The target was a DUF7793 domain-containing protein from Maribellus.

Target sequence: MKEQIKISKISENEYLVGNNITSLMNPNTILVEAVGDQTDELALALKKVCEQLAAPVTGKINYLIDLNRCGKNSKKARATWIEMNSQERTSFVALYGLHPVAKVLATFIMGASGKKNFRFFNRREEALVWLTQMNGTINND

Starting nanobody (VHH), numbered sequentially along the chain: QVQLQESGGGLVQPGGSLRLSCAASGSISSFYLLGWYRQPPGKQREWVATITKLGGISYADSVKGRFAISRDNAKNTVYLQMNDLKPEDTAVYYCNAKKLNEESWGQGTQVTVSS

Computed backbone of the complex, before any changes:
């Protein structure tokens, strides 16, 4: 039996996707609060909602991902995260969390992009500082 | 910003139960994520349970079936019912509340499971 993922609109730019919370912060940064196990169906639903949040945004999308409440990730969920990081519209991706599993997950998703667009941090403040620095780097350099 | 205060910790024998409470200084109904973490002796703090704004609940594997998170918005309180306690559950338990860009932590309450 296929799991049904409940998607609930909290506000104009904020959704519950199962127990995950995703929202658009600033003009071009999507926040994801990962909560609990990330199943095949949940990952696909989250990808769809992130695409919906990104649709009205001009240009590239940054991600800020909180892994502190994240459970197990299925094989297809991990593949889905890799696919999302590989999208042309995906700019910088900052993940953070104190769980040892979060670092392992982040390392697995880190691909050979040739651009250092994906970083893992222990704390949110470090991730935000890095995203701010990367956003301040104009693509004309 | 909300202030959080845990209570209900203590010494209990294996197989016993405790109910933790987390009283908030203001309304909790607007928080996206309410939850519990614990820090075992000599280890890093680990996630235990989360309840979302719309009532969705998630647990860490180590506590599934034994712990139950709940909330009472009228009393601005989050609860953790802990049943069938094991020595491995010994830790300081922290309450956590998060919305948008704000995150609040309680000071913690000690739970000790020992013969």
């Amino acid at each position: 039996m296929k799991e049904q993922i409940k998607i609930s609109k909290i506000s104009e730019n904020e959704y519950l996707v199962g127990n995950n919370i995703t929202s658009l912060m600033n003009p071009n940064t999507i926040l994801v609060e990962a909560v609990g196990d990330q199943t095949d169906e949940l990952a696909l639903a989250l990808k769809k909602v992130c695409e919906q949040l990104a649709a009205p945004v001009t240009g590239k999308i940054n991600y800020l991902i909180d892994l502190n409440r994240c459970g197990k990730n299925s094989k297809k969920a991990r593949a889905t995260w890799i696919e999302m990081n590989s999208q042309e519209r995906t700019s910088f991706v900052a993940l953070y969390g104190l769980h040892p599993v979060a670092k392992v997950l982040a390392t697995f998703i880190m691909g050979a992009s040739g651009k250092k667009n994906f970083r893992f941090f222990n704390r949110r403040e470090e991730a935000l500082v890095w995203l701010t620095q990367m956003n301040g780097t104009i693509n004309n350099d | 910003q909300v202030q959080l205060q845990e209570s209900g910790g203590g010494l209990v024998q294996p197989g016993g139960s405790l109910r933790l409470s987390c009283a908030a200084s203001g309304s909790i109904s607007s928080f996206y994520l309410l939850g519990w973490y614990r820090q075992p002796p000599g280890k890093q703090r680990e996630w235990v349970a989360t309840i979302t704004k719309l009532g969705g609940i998630s647990y860490a594997d180590s506590v599934k079936g034994r712990f139950a998170i709940s909330r009472d918005n009228a009393k601005n309180t989050v609860y953790l019912q802990m049943n069938d306690l094991k020595p491995e559950d010994t830790a300081v338990y922290y309450c956590n509340a998060k919305k948008l860009n704000e995150e609040s932590w309680g000071q913690g309450t000690q739970v000790t499971v020992s013969s």

All structures and outcomes here were computed rather than measured, and every statement about binding rests on a predicted score for the interface.

The first mutant, Thr52Asn in the binder's CDR2, left predicted binding about the same. Thr52 had rested against Leu16 and Asn19 of the target, whereas the asparagine kept only the contact with Leu16. Both side chains are fairly small and polar, which probably explains why the exchange was tolerated. The starting design remained the incumbent, the best design so far and the basis for the next mutant.

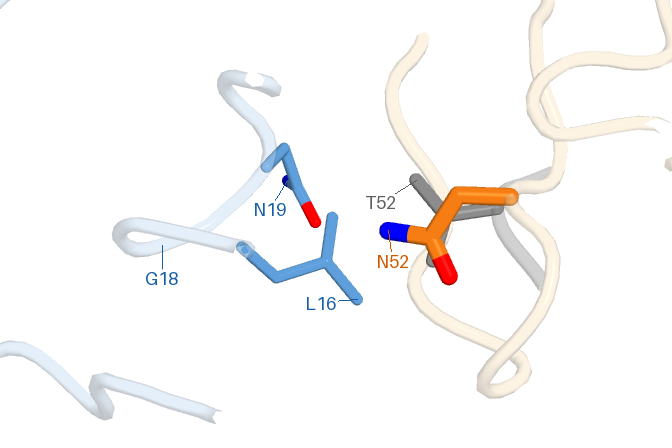
Thr52Asn beside target Leu16, Gly18 and Asn19, with the old side chain in gray, the new one in orange and the target's residues in blue. Throughout, dashed lines are the polar contacts of just the one model drawn; the text counts only contacts that most of the models share.

Ser58Arg, also in CDR2, was predicted to impair binding. The serine had formed a hydrogen bond with target Asn19, but with arginine in its place the complex could not be modelled reliably. A long, charged side chain may not have fitted the space a serine had filled, though there were no trustworthy contacts to confirm this. The substitution was dropped.

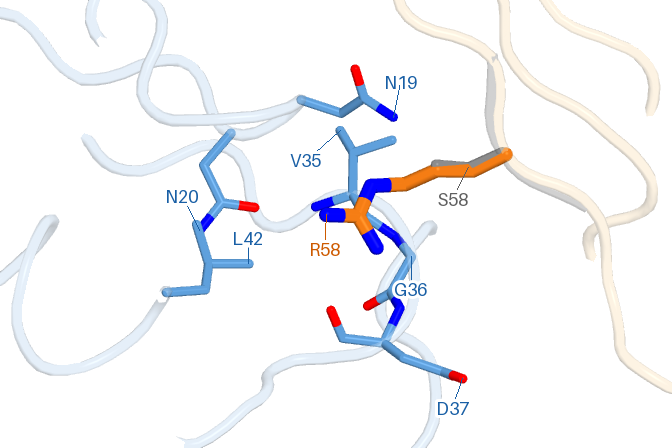
Ser58Arg laid onto the earlier design's pose, near target Asn19, Val35, Gly36 and Asp37.

Ser58Ala came out far ahead in the prediction. Removing the hydroxyl gave up the hydrogen bond to target Asn19, and the remaining methyl group settled against target Val35. The likely lesson was that a compact nonpolar group suited this spot better than a polar one. A hydrogen bond can be worth little when its partners must shed water to form it. This mutant became the incumbent, and Ala58 was carried forward.

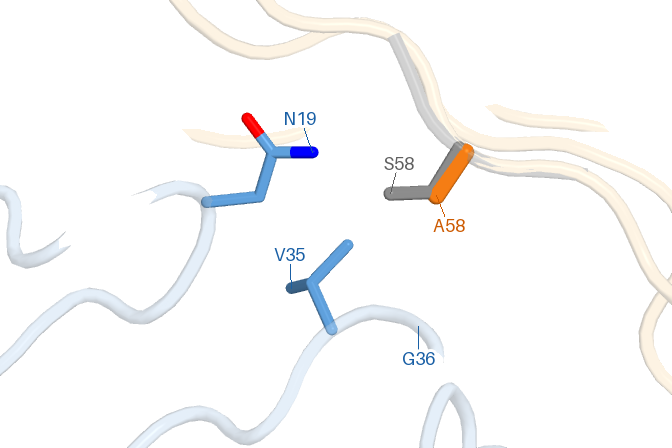
Ser58Ala with target Asn19, Val35 and Gly36.

Gly56Ser, in the same loop, was a much poorer predicted binder than the new incumbent. The glycine had only grazed target Asn19, while the serine made a hydrogen bond to it, so the contacts alone did not explain the loss. Glycine can adopt backbone angles that are costly for other residues, and CDR2 may have needed that freedom, or simply the room. Gly56 was kept.

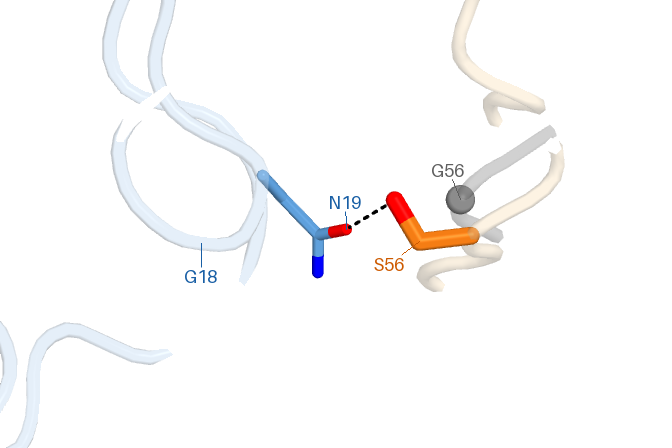
Gly56Ser next to target Gly18 and Asn19.

Thr52Phe was predicted to impair binding severely. In the incumbent, Thr52 lay against target Asn19, and the mutant gave no dependable binding geometry. Since asparagine had been accepted here, size was the probable cause: an aromatic ring needs far more space than either polar residue. The threonine stayed.

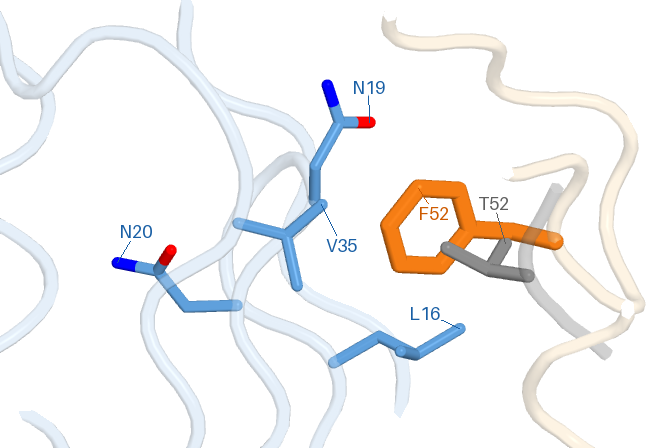
Thr52Phe among target Leu16, Asn19, Asn20 and Val35.

Ala58Pro fell far behind in the prediction. The alanine's contact with target Val35 disappeared, and the proline lay against target Asn19 and Gly36 instead. Proline is also compact and nonpolar, but its ring restricts the backbone and removes the amide hydrogen. It may therefore have distorted this end of CDR2 as well as missing the valine, and it was not retained.

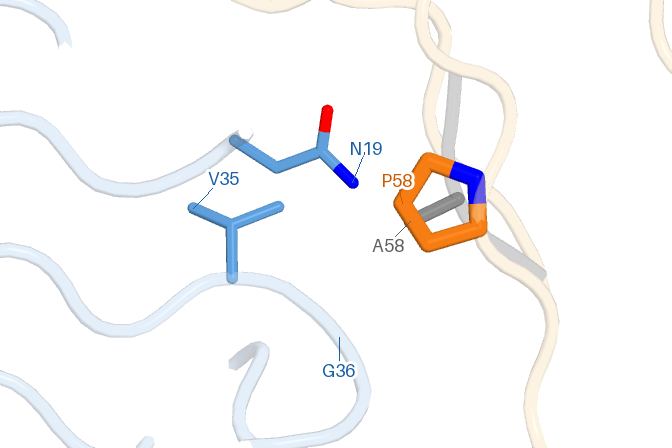
Ala58Pro with target Asn19, Val35 and Gly36.

In CDR1, Tyr32Phe was inferior by the score. The tyrosine had leaned on target Glu14 and Ile21 and formed a hydrogen bond with Glu14. Phenylalanine preserved the ring contacts but had no hydroxyl to make that bond. The comparison suggested that the target's carboxylate needed a polar partner and was poorly served by a bare ring. The incumbent was unchanged.

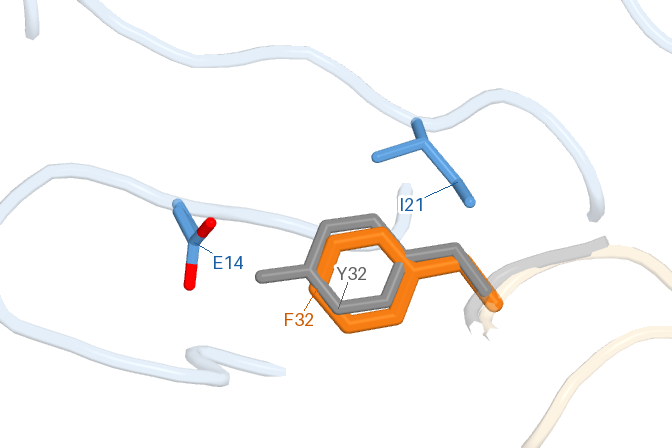
Tyr32Phe beside target Glu14 and Ile21.

Tyr32Arg was a better predicted binder. In place of the tyrosine's hydrogen bond to target Glu14, arginine formed salt bridges with both Glu14 and Glu33, added a hydrogen bond to target Ser23 and still lay against Ile21. Its chemistry appeared well matched to this patch, with an aliphatic stem to cover the isoleucine and a positive tip for the acidic residues.

Other contacts shifted too. The binder's framework Tyr37 gained a hydrogen bond to the backbone of target Asn68, and binder Leu33 lost touch with target Val35. Binder Lys98 no longer pressed against target Glu33, although their salt bridge survived, and it was no longer close to the like charge of target Arg69. These shifts may have contributed to the result. The mutant, carrying both Arg32 and Ala58, became the incumbent.

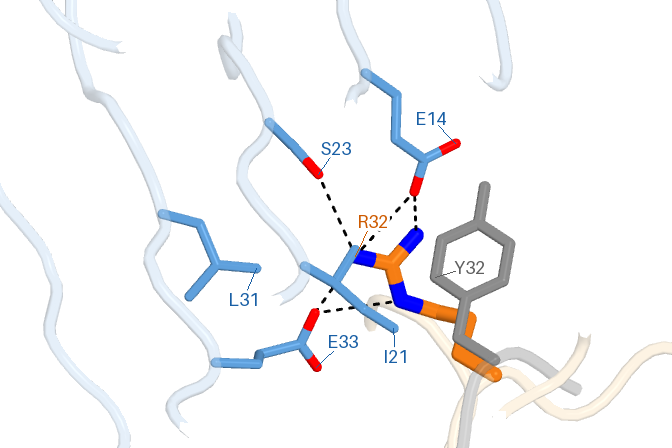
Tyr32Arg with target Glu14, Ile21, Ser23, Leu31 and Glu33.

Ala58Gln was far inferior by the score. Where the alanine had sat against target Val35, glutamine left the prediction without a credible arrangement of the two proteins. Together with the serine, arginine and proline results, this pointed to a tight site that favored a methyl group on an ordinary backbone. Ala58 was retained.

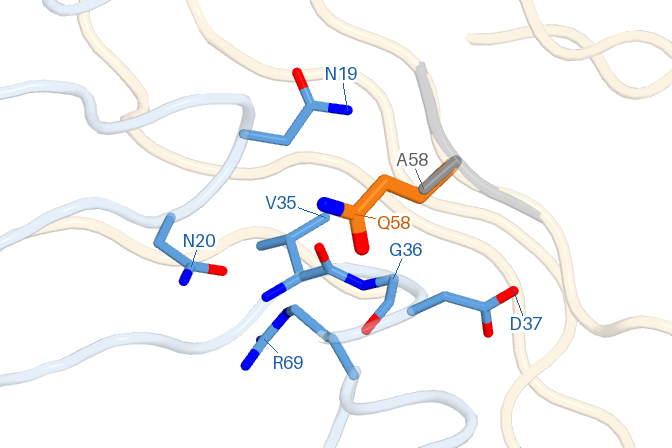
Ala58Gln superimposed on the earlier design's pose, near target Asn19, Val35, Gly36, Asp37 and Arg69.

Asn96Asp, in CDR3, came out roughly level with the incumbent. The asparagine's hydrogen bond to target Arg69 became a salt bridge, yet the added charge brought no clear benefit. Arg69 was already paired with binder Glu103, and the cost of stripping water from another carboxylate may have offset the attraction. Asn96 stayed in the design.

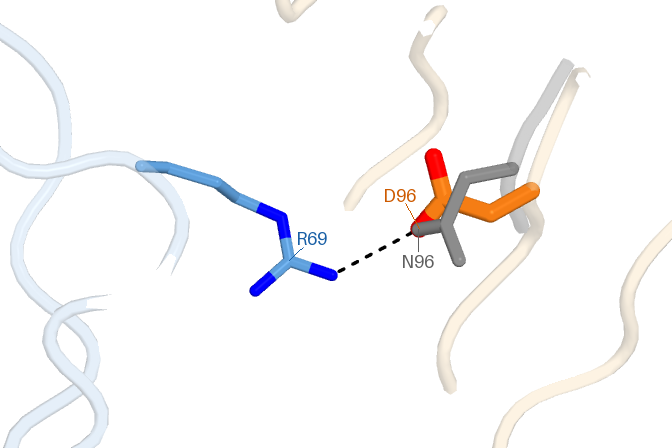
Asn96Asp facing target Arg69.

Back in CDR2, Leu54Met made no appreciable difference to predicted binding. Methionine rested on target Leu16 just as leucine had. The two are hydrophobic and similar in volume, so this contact seemed to accept either shape. The incumbent kept its leucine.

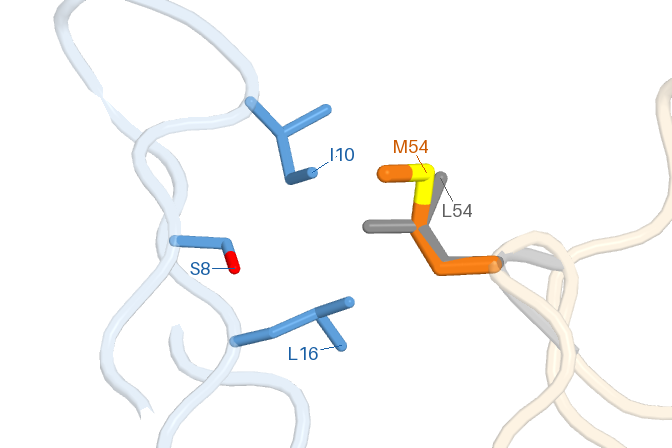
Leu54Met near target Ser8, Ile10 and Leu16.

Thr50Asp, also in CDR2, was a far poorer predicted binder. The threonine had been in contact with target Val35, and the aspartate mutant could not be placed on the target with any certainty. A plausible reading was that a carboxylate was costly to bury beside a valine, where threonine could offer a methyl group. The positive charge of nearby target Arg69 evidently did not compensate, and the substitution was discarded.

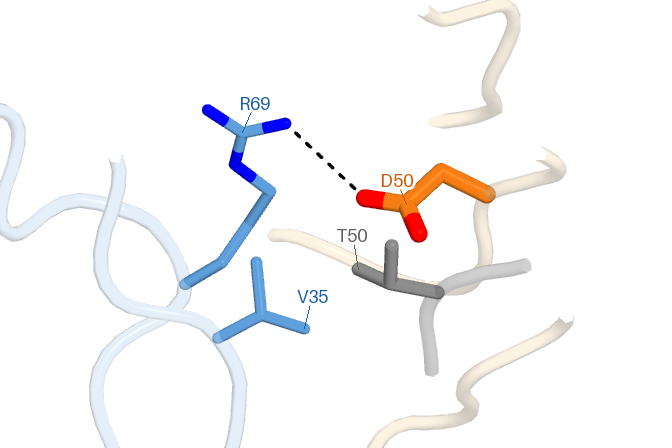
Thr50Asp with target Val35 and Arg69.

Lys99Asn, in CDR3, was about equal to the incumbent by the score. Neither side chain made a lasting contact with the target, which probably explained why losing the charge mattered so little. The neighboring binder residue, Leu100, picked up a contact with target Met25, without a clear effect on the prediction. Lys99 was kept.

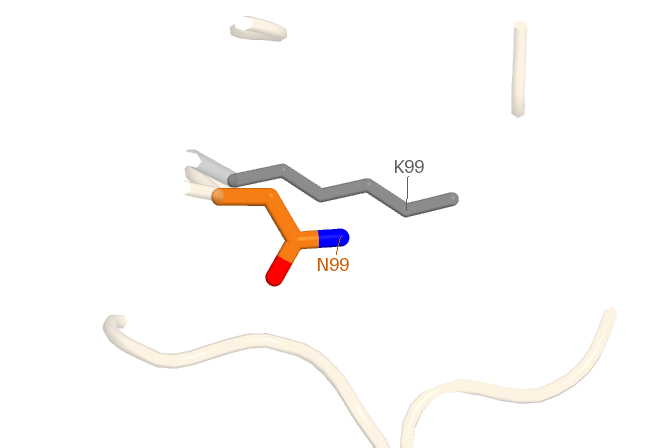
Lys99Asn, with no target residue close enough to be drawn.

Gly56Leu came out far behind in the prediction. The glycine had only brushed target Asn19, and leucine yielded no reliable model of the complex. A small polar side chain and a larger hydrophobic one had now both fared badly here. That strengthened the inference that the loop depended on glycine's flexibility or lack of bulk, and the incumbent stood.

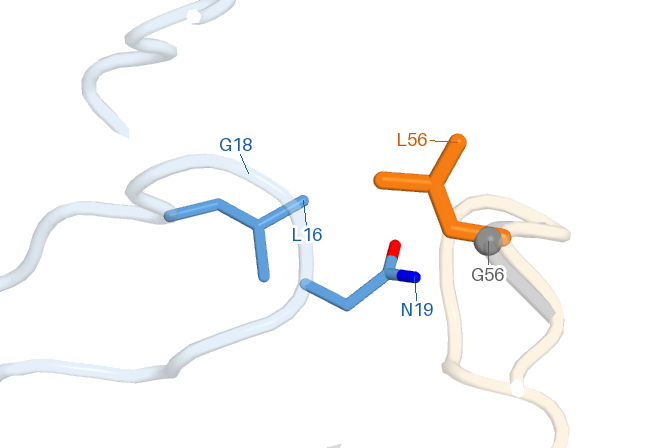
Gly56Leu laid onto the earlier design's pose, beside target Leu16, Gly18 and Asn19.

Leu54Glu was predicted to impair binding greatly. The glutamate still touched target Leu16, as the leucine had, but it brought a charge to a hydrophobic surface. Given that methionine had been tolerated, the position seemed to require nonpolar character more than a particular shape. The hydrogen bond from binder Tyr37 to the backbone of target Asn68 was also lost. Leu54 remained.

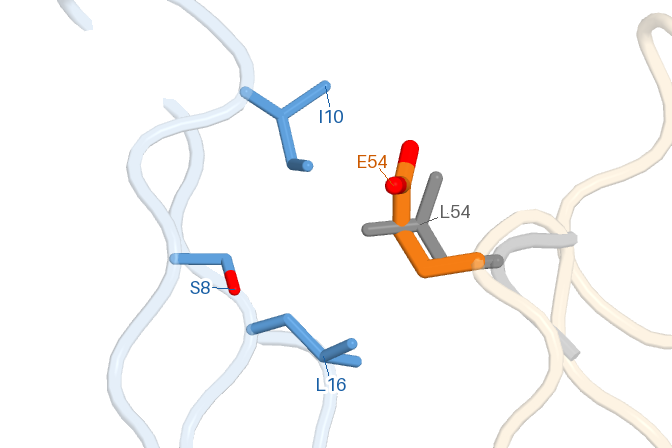
Leu54Glu near target Ser8, Ile10 and Leu16.

Lys99Arg left predicted binding essentially unchanged. Arginine, like lysine, found no consistent partner on the target. Elsewhere, binder Lys64 and Lys98 came near the like charges of target Lys72 and Arg69, respectively, and binder Tyr37 lost its hydrogen bond to the Asn68 backbone. That this bond could vanish without a clear penalty suggested it was not the main reason for the Leu54Glu result. The substitution was not adopted.

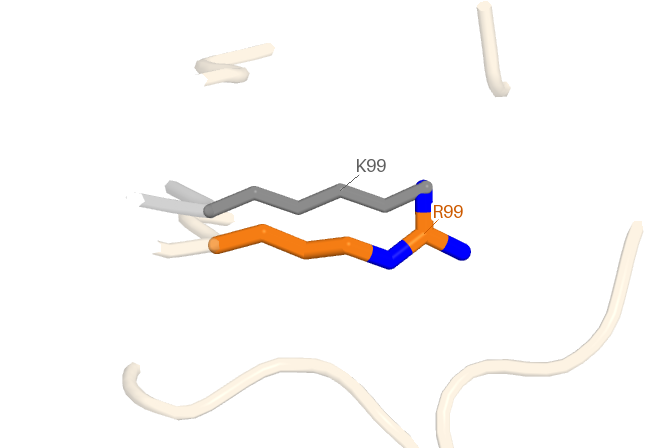
Lys99Arg, which had no target residue near enough to show.

The best design overall carried Tyr32Arg and Ser58Ala. It was a far better predicted binder than the starting nanobody, and its interface was modelled with confidence.

Final sequence: QVQLQESGGGLVQPGGSLRLSCAASGSISSFRLLGWYRQPPGKQREWVATITKLGGIAYADSVKGRFAISRDNAKNTVYLQMNDLKPEDTAVYYCNAKKLNEESWGQGTQVTVSS

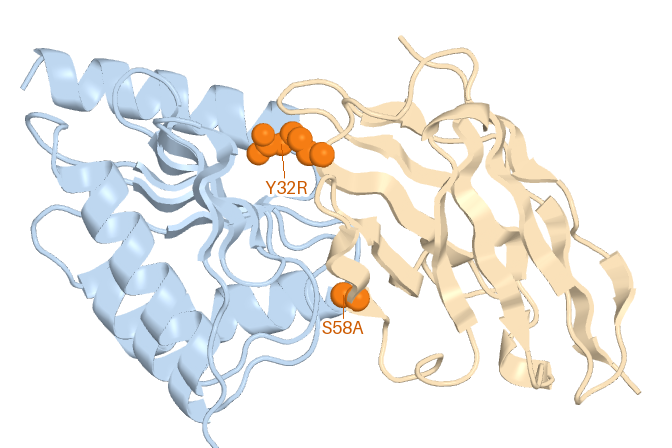
The whole final complex, with the target in pale blue, the binder in pale orange and the side chains that differ from the start as orange spheres.

For this target, the predictions favored a long, positive side chain at binder position 32, reaching target Glu14 and Glu33 while covering Ile21. In CDR2 they favored alanine at 58 and threonine at 50 against target Val35, a modest polar residue at 52, leucine or methionine at 54 against target Leu16, and glycine at 56. Position 96 accepted an amide or an acid opposite target Arg69, and position 99 was indifferent to the substitutions tried.

The rest of the modelled interface was never varied, so its importance was untested. Binder Leu33, Tyr37, Trp47 and Glu103 gathered around target Arg69, while binder Lys98 paired with target Glu33 and Asp66. Binder Asp61 and Lys64 formed salt bridges with target Lys72 and Asp37, respectively. The backbone of binder Ile57 hydrogen-bonded to target Asn19, and binder Asn101 and the Leu100 backbone did the same with target Arg124.

The predictions argued against a bare aromatic ring at binder position 32, an acid at 50 or 54, a bulky ring at 52, a side chain at 56, and proline or a long polar residue at 58. Across CDR2, they favored a close fit and nonpolar contact with the target's hydrophobic residues over side-chain hydrogen bonds to its Asn19.